Designing a nanobody against a bacterial PIN domain nuclease

A tryptophan on a helix is the most distinctive residue of this site on a PIN domain nuclease, a component of a bacterial toxin-antitoxin system. The binder is a 123-residue nanobody. Every structure here is modelled, and every binding outcome is a prediction drawn from it, not a measurement.

Target sequence: MKLLLDTHALLWWLDGDERLPEPCRELIGGEGNIVLVSAASAWEITTKARLGKLPGAVAVAADFRKCLATQDFTPLAISLDHAVRAGNLPGPHRDPFDRMLIAQSQAEGVPLISNETLFDQYGIRRVW

Starting binder: EVQLVESGGGLVQPGGSLTLSCAASGFTLSFFIAAWYRQAPGKKRELVAGITVLSGTEYMDSVKGRFTISRDNAKNSVYLQMNSLRAEDTAVYYCATARNGAGRNVFSNMELWGQGTLVTVSS

Predicted structure:
């Protein structure tokens, strides 16, 4: 199946962090699953690394494409449709990176791996 | 072509220091997890220290405060700084690396191993 990673889920995967639950690790590491990583996550990670907020991610930010290839993850580009959807989402959620992930999960019809329960109000399939 | 090469082992007095190096060739080490293992004669191989893709670190209890794992992405290398060495640290030290896995401990299923470098701590 195809799965979209939340930015934090990607970072916790790369760091072996226990906050990523074992069932999610099995899905992400499972053969036969296509793991999608949004260009929005690339933008968020490179921005935060530049600002000094993710010191461990400097190498990842420097060659994000190669990091994804090594993990056998598939990049997901942002389309005009994704951008229009993200901008038009109702409700109070303000983080533009999160809004893009929600919009892409909707548009591509794929579950989103995320611990953020507030995303449930947008009718996506959230896995945690 | 794809390999890990350890260096820096040798004979050292108790209380001394050594730096082990692990150079990767044929792939970019910075996007893999890496670890140092050691094996003393007649004993099972044990994890000494690990470093994640995001540079999170893990150490076995007996080496905490004495050993430091680090990575130099420009040199495609991982290091183990060993201070305050003891006779019990005598072993062959192996560098190992892997992609992240689904396992309970991310360092437990290493995929590529070096040939090892001998560290002897003796008067």

Numbering runs sequentially along each chain, without an antibody scheme. At the start, the binder's CDR3 loop lies against target W13, CDR2 meets target L14 and D15, and CDR1 rests on the helix carrying target K66 and T70. Each round edits the incumbent, the best binder so far.

1. Does G to S at position 56, in CDR2, make a stronger or weaker binder? Result: Stronger, by prediction. The glycine hydrogen-bonds to target D15 through its backbone, whereas serine uses its side chain. A short hydroxyl is a natural partner for a carboxylate, which may explain the gain. The S56 design becomes the incumbent.

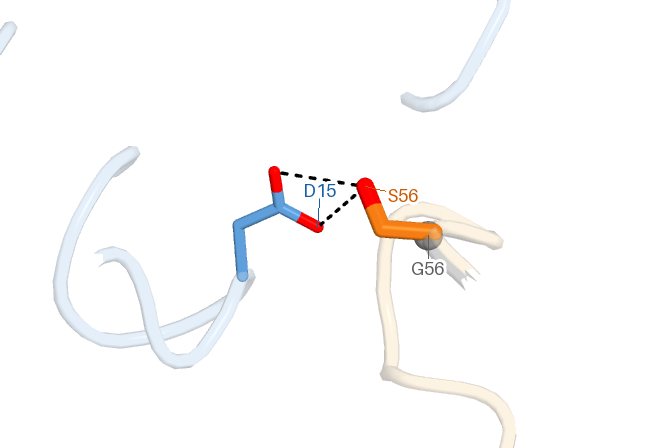
G to S at binder position 56 beside target D15, with the old side chain in gray, the new one in orange and target residues in blue. Dashes in these pictures mark polar contacts in a single prediction; only those that persist from model to model count as bonds in the text.

2. If G to W at position 101, in CDR3, is the only difference from the incumbent, does binding stay the same? Result: Yes, it is predicted to stay about the same. Glycine only grazes target W13 and R25. Tryptophan lies against both, reaches target G16 and D17, and hydrogen-bonds to the W13 backbone. However, binder N100 loses its bond to target L14 and binder A102 leaves target E26, perhaps cancelling the gains. G101 stays.

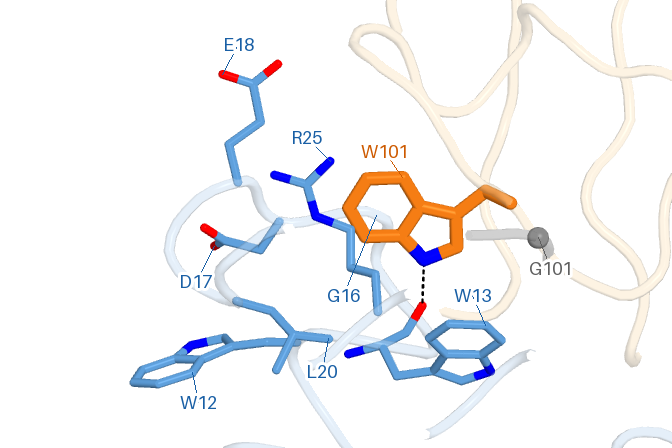
G to W at binder position 101, with target W13, G16, D17 and R25.

3. Is N to W at position 100, in CDR3, likely to compromise the binder's hold? Result: Yes, the modelled hold weakens. Asparagine rests on target W13 and hydrogen-bonds to the backbones of W13 and L14. Tryptophan still touches W13 and reaches target G29, but makes neither bond, and binder F31 loses contact with target A59. The ring may be too bulky here. N100 stays.

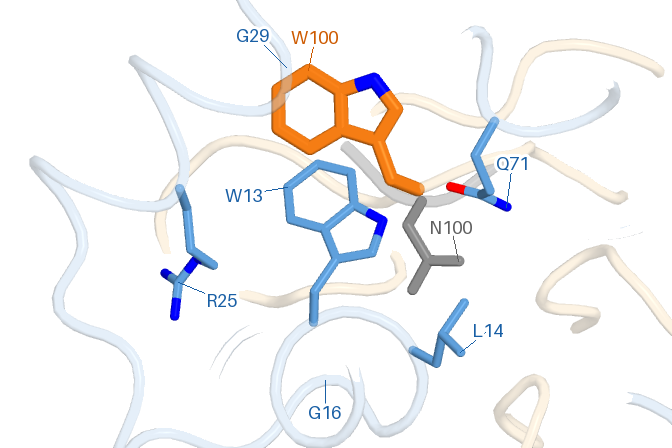
N to W at binder position 100, with target W13, L14 and G29.

4. Can N to D at position 100 be ordered without fear of losing binding? Result: No, predicted binding drops sharply. Aspartate stays against target W13 but loses both backbone bonds. It has asparagine's shape without the donor group, and a negative charge near backbone carbonyls probably adds a penalty. The edit is dropped.

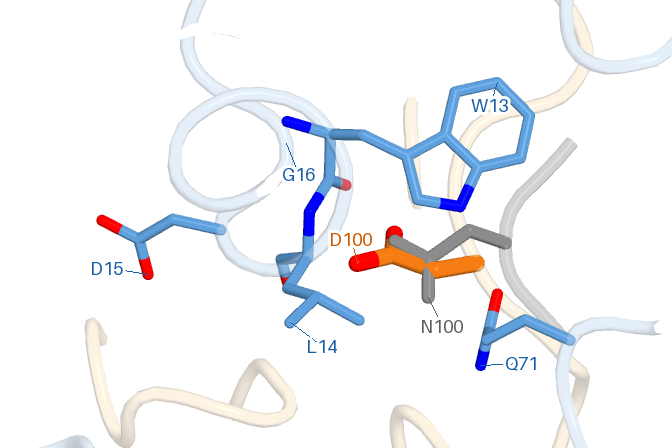
N to D at binder position 100, with target W13, L14 and D15.

5. Is N to R at position 100 an upgrade? Result: No, it is a predicted downgrade. Arginine touches target W13 and stretches to bond with the backbone of target G29, giving up the bonds to target W13 and L14. A long, charged side chain seems a poor fit despite its new partner. The incumbent stands.

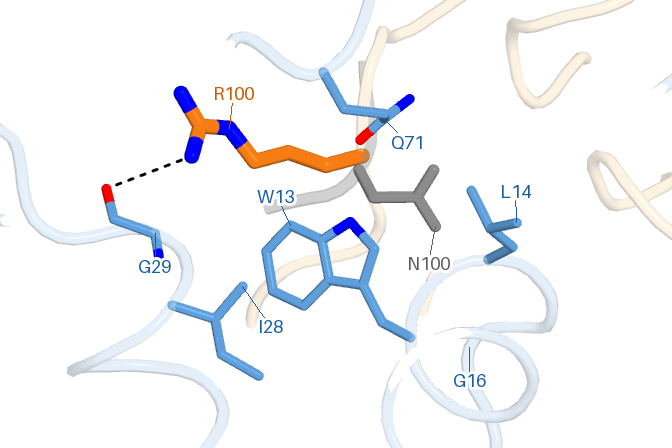
N to R at binder position 100, with target W13, L14 and G29.

6. Does L to V at position 54, in CDR2, make a stronger or weaker binder? Result: Much weaker, by prediction. The binder's leucine nestles among target L11, L14, D15, G56 and A57. The shorter valine no longer reaches L11 or A57, and probably leaves this largely nonpolar patch underfilled. The binder keeps L54.

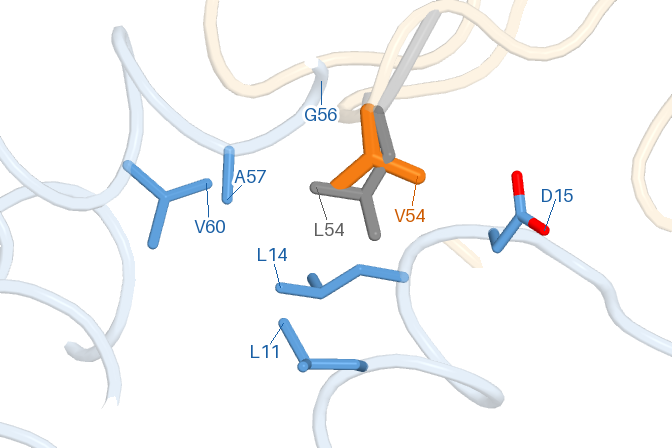
L to V at binder position 54, with target L11, L14, D15, G56 and A57.

7. With S to A at position 56 as the only change, does binding remain the same? Result: No, it is expected to decrease. Alanine lacks the hydroxyl that bonds to target D15 and hardly meets that residue. This supports the idea that the hydroxyl is what makes serine useful. S56 stays.

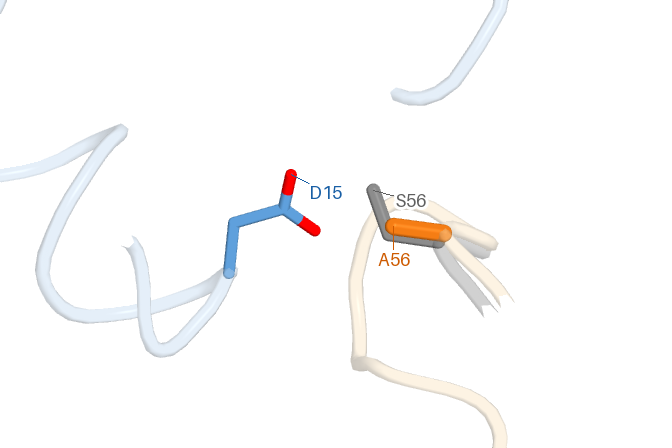
S to A at binder position 56, with target D15.

8. Is A to P at position 102, in CDR3, likely to compromise the hold? Result: Unlikely, as the modelled hold tightens. Proline keeps alanine's contacts with target R25 and E26 and adds a backbone hydrogen bond to R25. Elsewhere, binder N100 gains a bond to target Q71 and binder T28 settles against target K66, although binder R104 comes near the like-charged R25. Proline's ring may steady the loop in a useful shape. The new incumbent carries S56 and P102.

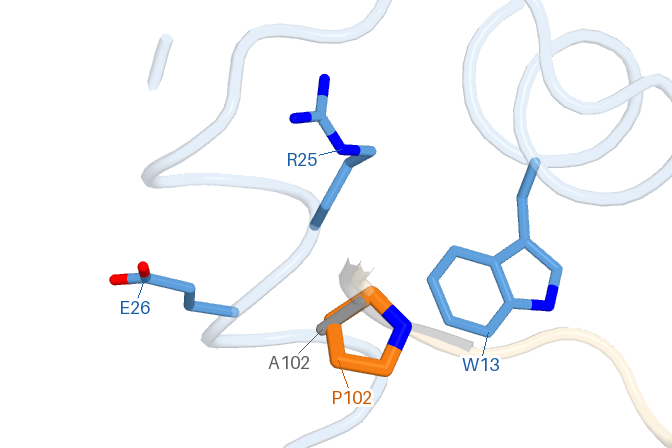
A to P at binder position 102, with target W13, R25 and E26.

9. Can F to Y at position 32, in CDR1, be ordered without fear of losing binding? Result: Yes, predicted binding holds steady. Both rings rest on target T70, and the added hydroxyl finds no new partner on the target. The incumbent keeps F32.

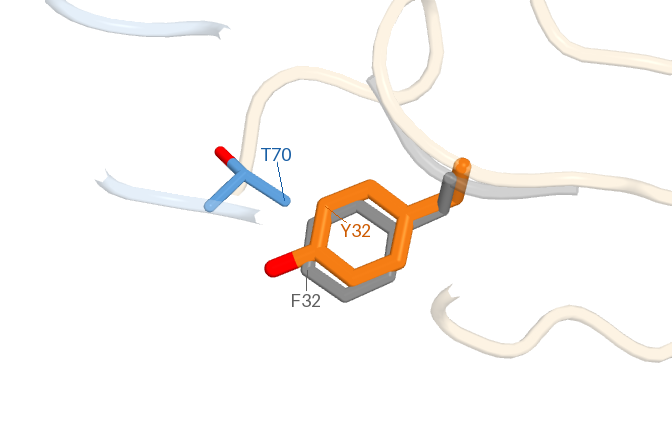
F to Y at binder position 32, with target T70.

10. Is L to Y at position 54 an upgrade? Result: No, it is a large predicted downgrade. Tyrosine keeps most of leucine's neighbours but loses target L14. Binder F31 also parts from target A59 and V60, and binder N100 loses its bond to target Q71, suggesting that the larger ring shifts the binder. Together with valine, this points to a spot that is particular about size and shape. The leucine stays.

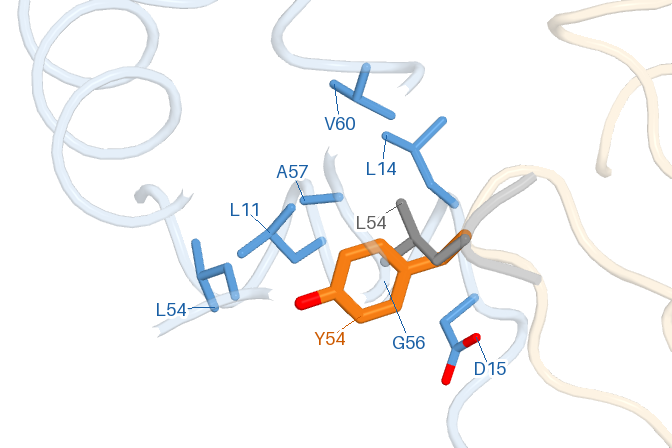
L to Y at binder position 54, with target L11, L14, D15, G56 and A57.

11. Does F to L at position 31, in CDR1, make a stronger or weaker binder? Result: Neither, as computed binding is comparable. Phenylalanine spreads over target A59, V60, D63, K66, C67 and T70, and its backbone bonds to target Q71. Leucine retains only K66 and C67. Binder N100 gains packing against target L14 and Q71, which may compensate, but the contacts do not fully explain the tolerance. F31 stays.

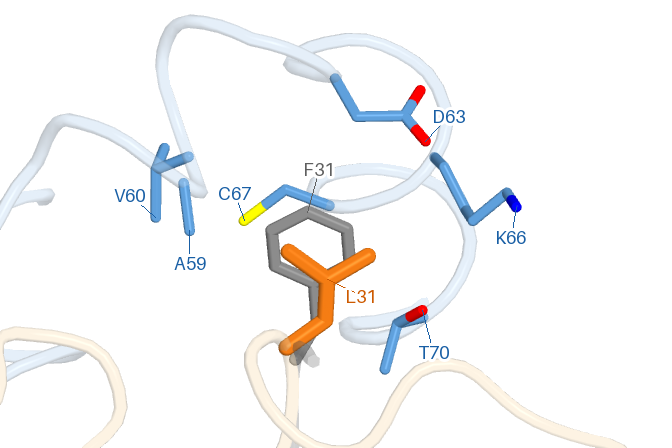
F to L at binder position 31, with target A59, V60, D63, K66, C67 and T70.

12. If S to Q at position 56 is the only difference, does binding stay the same? Result: No, it is predicted to fall. Glutamine touches target D15 without hydrogen-bonding to it, and binder N100 loses its bonds to target L14 and Q71. Polarity alone seems insufficient, since the donor probably needs serine's short reach. S56 stays.

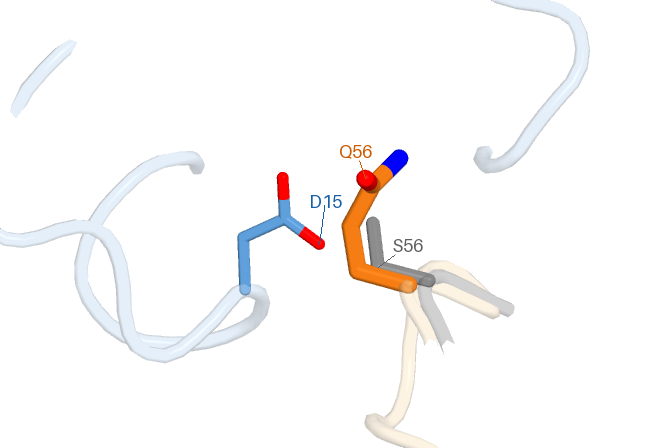
S to Q at binder position 56, with target D15.

13. Is P to Q at position 102 likely to compromise the hold? Result: Yes, the predicted hold loosens. Glutamine leaves target R25 and E26 and bonds to the backbone of target G29 instead. Binder R104 moves clear of R25, but that relief apparently cannot make up for losing proline's contacts and rigidity. P102 stays.

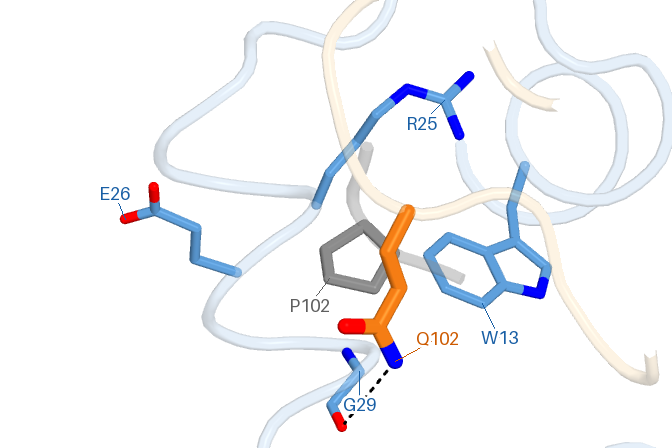
P to Q at binder position 102, with target R25, E26 and G29.

14. Can G to F at position 101 be ordered without fear of losing binding? Result: No, computed binding falls steeply. Phenylalanine only brushes target W13 and R25. The bonds from binder P102 to target R25 and from binder N100 to target Q71 disappear, although binder R104 gains a salt bridge to target E22. Bulk alone is a poor explanation, since tryptophan is tolerated in round 2. That round precedes P102, so the stiffer loop may depend more on glycine. G101 stays.

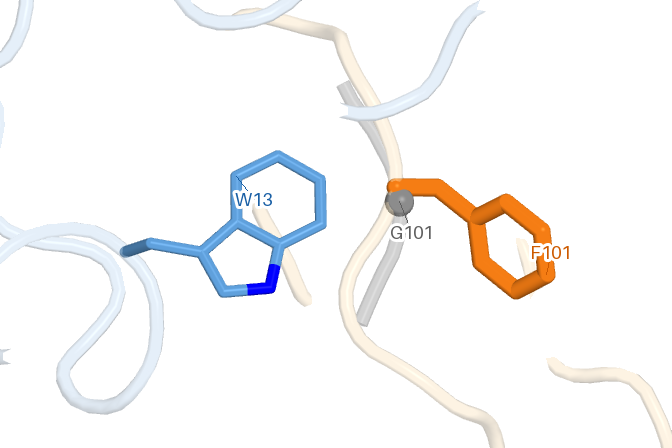
G to F at binder position 101, with target W13.

15. Is N to I at position 100 an upgrade? Result: No, the prediction is more of a sidegrade. Isoleucine gives up asparagine's hydrogen bonds and lies against target W13 and L14. Binder P102 now touches W13 too, and binder R104 pairs with target E22. The bonds therefore appear replaceable, and what the tolerated residues share is moderate size and no charge. The incumbent keeps N100.

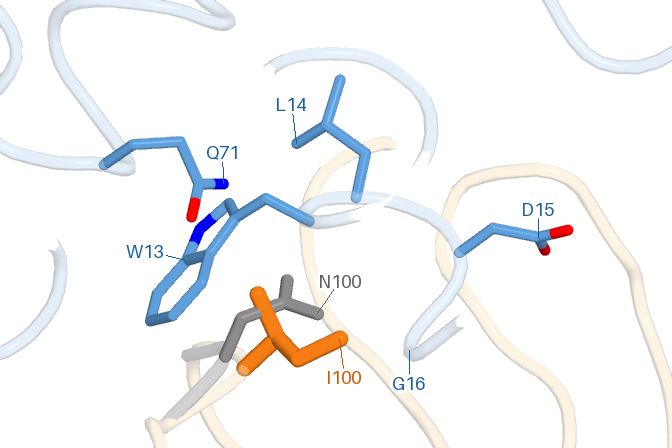
N to I at binder position 100, with target W13, L14 and Q71.

16. Does F to T at position 32 make a stronger or weaker binder? Result: Weaker, by prediction. Threonine scarcely reaches target T70, where the ring rests. Binder N100 also loses its bonds to target L14 and Q71, and binder P102 its bond to target R25, though other backbone bonds form. The ring may help to position CDR3. F32 stays.

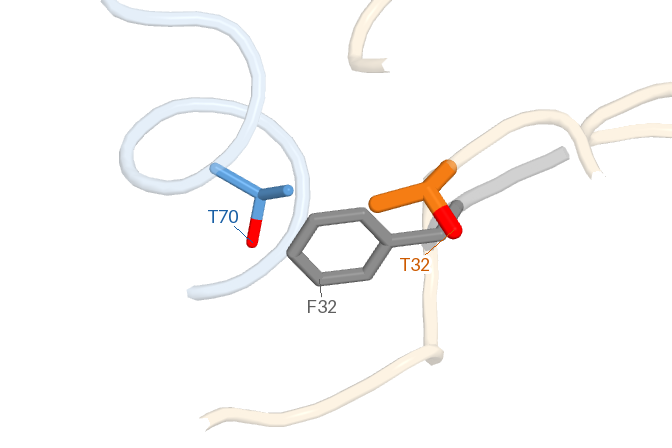
F to T at binder position 32, with target T70.

17. With F to H at position 32 as the only change, does binding remain the same? Result: No, it is expected to decrease. Histidine still meets target T70, but the same CDR3 bonds break as with threonine, and target R25 bonds to the backbones of binder G101 and G103 instead. A smaller, more polar ring seems not to support the loop as phenylalanine or tyrosine does. F32 stays.

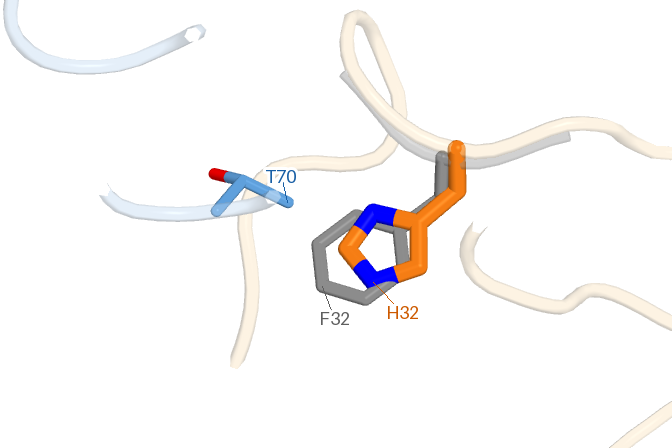
F to H at binder position 32, with target T70.

The best design is the incumbent from round 8, with G to S at position 56 and A to P at position 102. It is predicted to bind far better than the start, and its interface is modelled with confidence.

Final binder: EVQLVESGGGLVQPGGSLTLSCAASGFTLSFFIAAWYRQAPGKKRELVAGITVLSSTEYMDSVKGRFTISRDNAKNSVYLQMNSLRAEDTAVYYCATARNGPGRNVFSNMELWGQGTLVTVSS

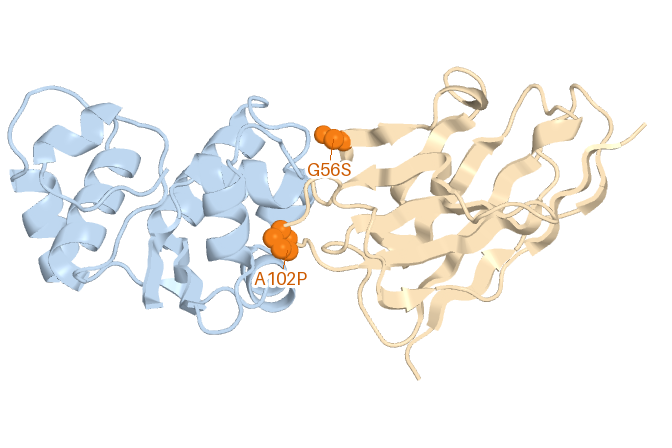
The whole final complex, with the target in pale blue, the binder in pale orange and the side chains that differ from the start as orange spheres.

Against this target, the predictions favor a closely fitted CDR2. Binder position 54 does best with leucine, reaching both target L11 and L14, and position 56 with serine's short hydroxyl for target D15. In CDR3 they favor a medium-sized, uncharged residue at 100 against target W13, either asparagine or isoleucine, followed by glycine at 101 and proline at 102 beside target R25 and E26. In CDR1, position 32 prefers phenylalanine or tyrosine on target T70, while position 31 accepts leucine as well as phenylalanine.

The predictions weigh most heavily against valine or tyrosine at binder position 54, aspartate at 100, and phenylalanine at 101 next to the proline. They also disfavor large side chains at 100, loss of the hydroxyl at 56, glutamine at 102, and smaller polar residues at 32.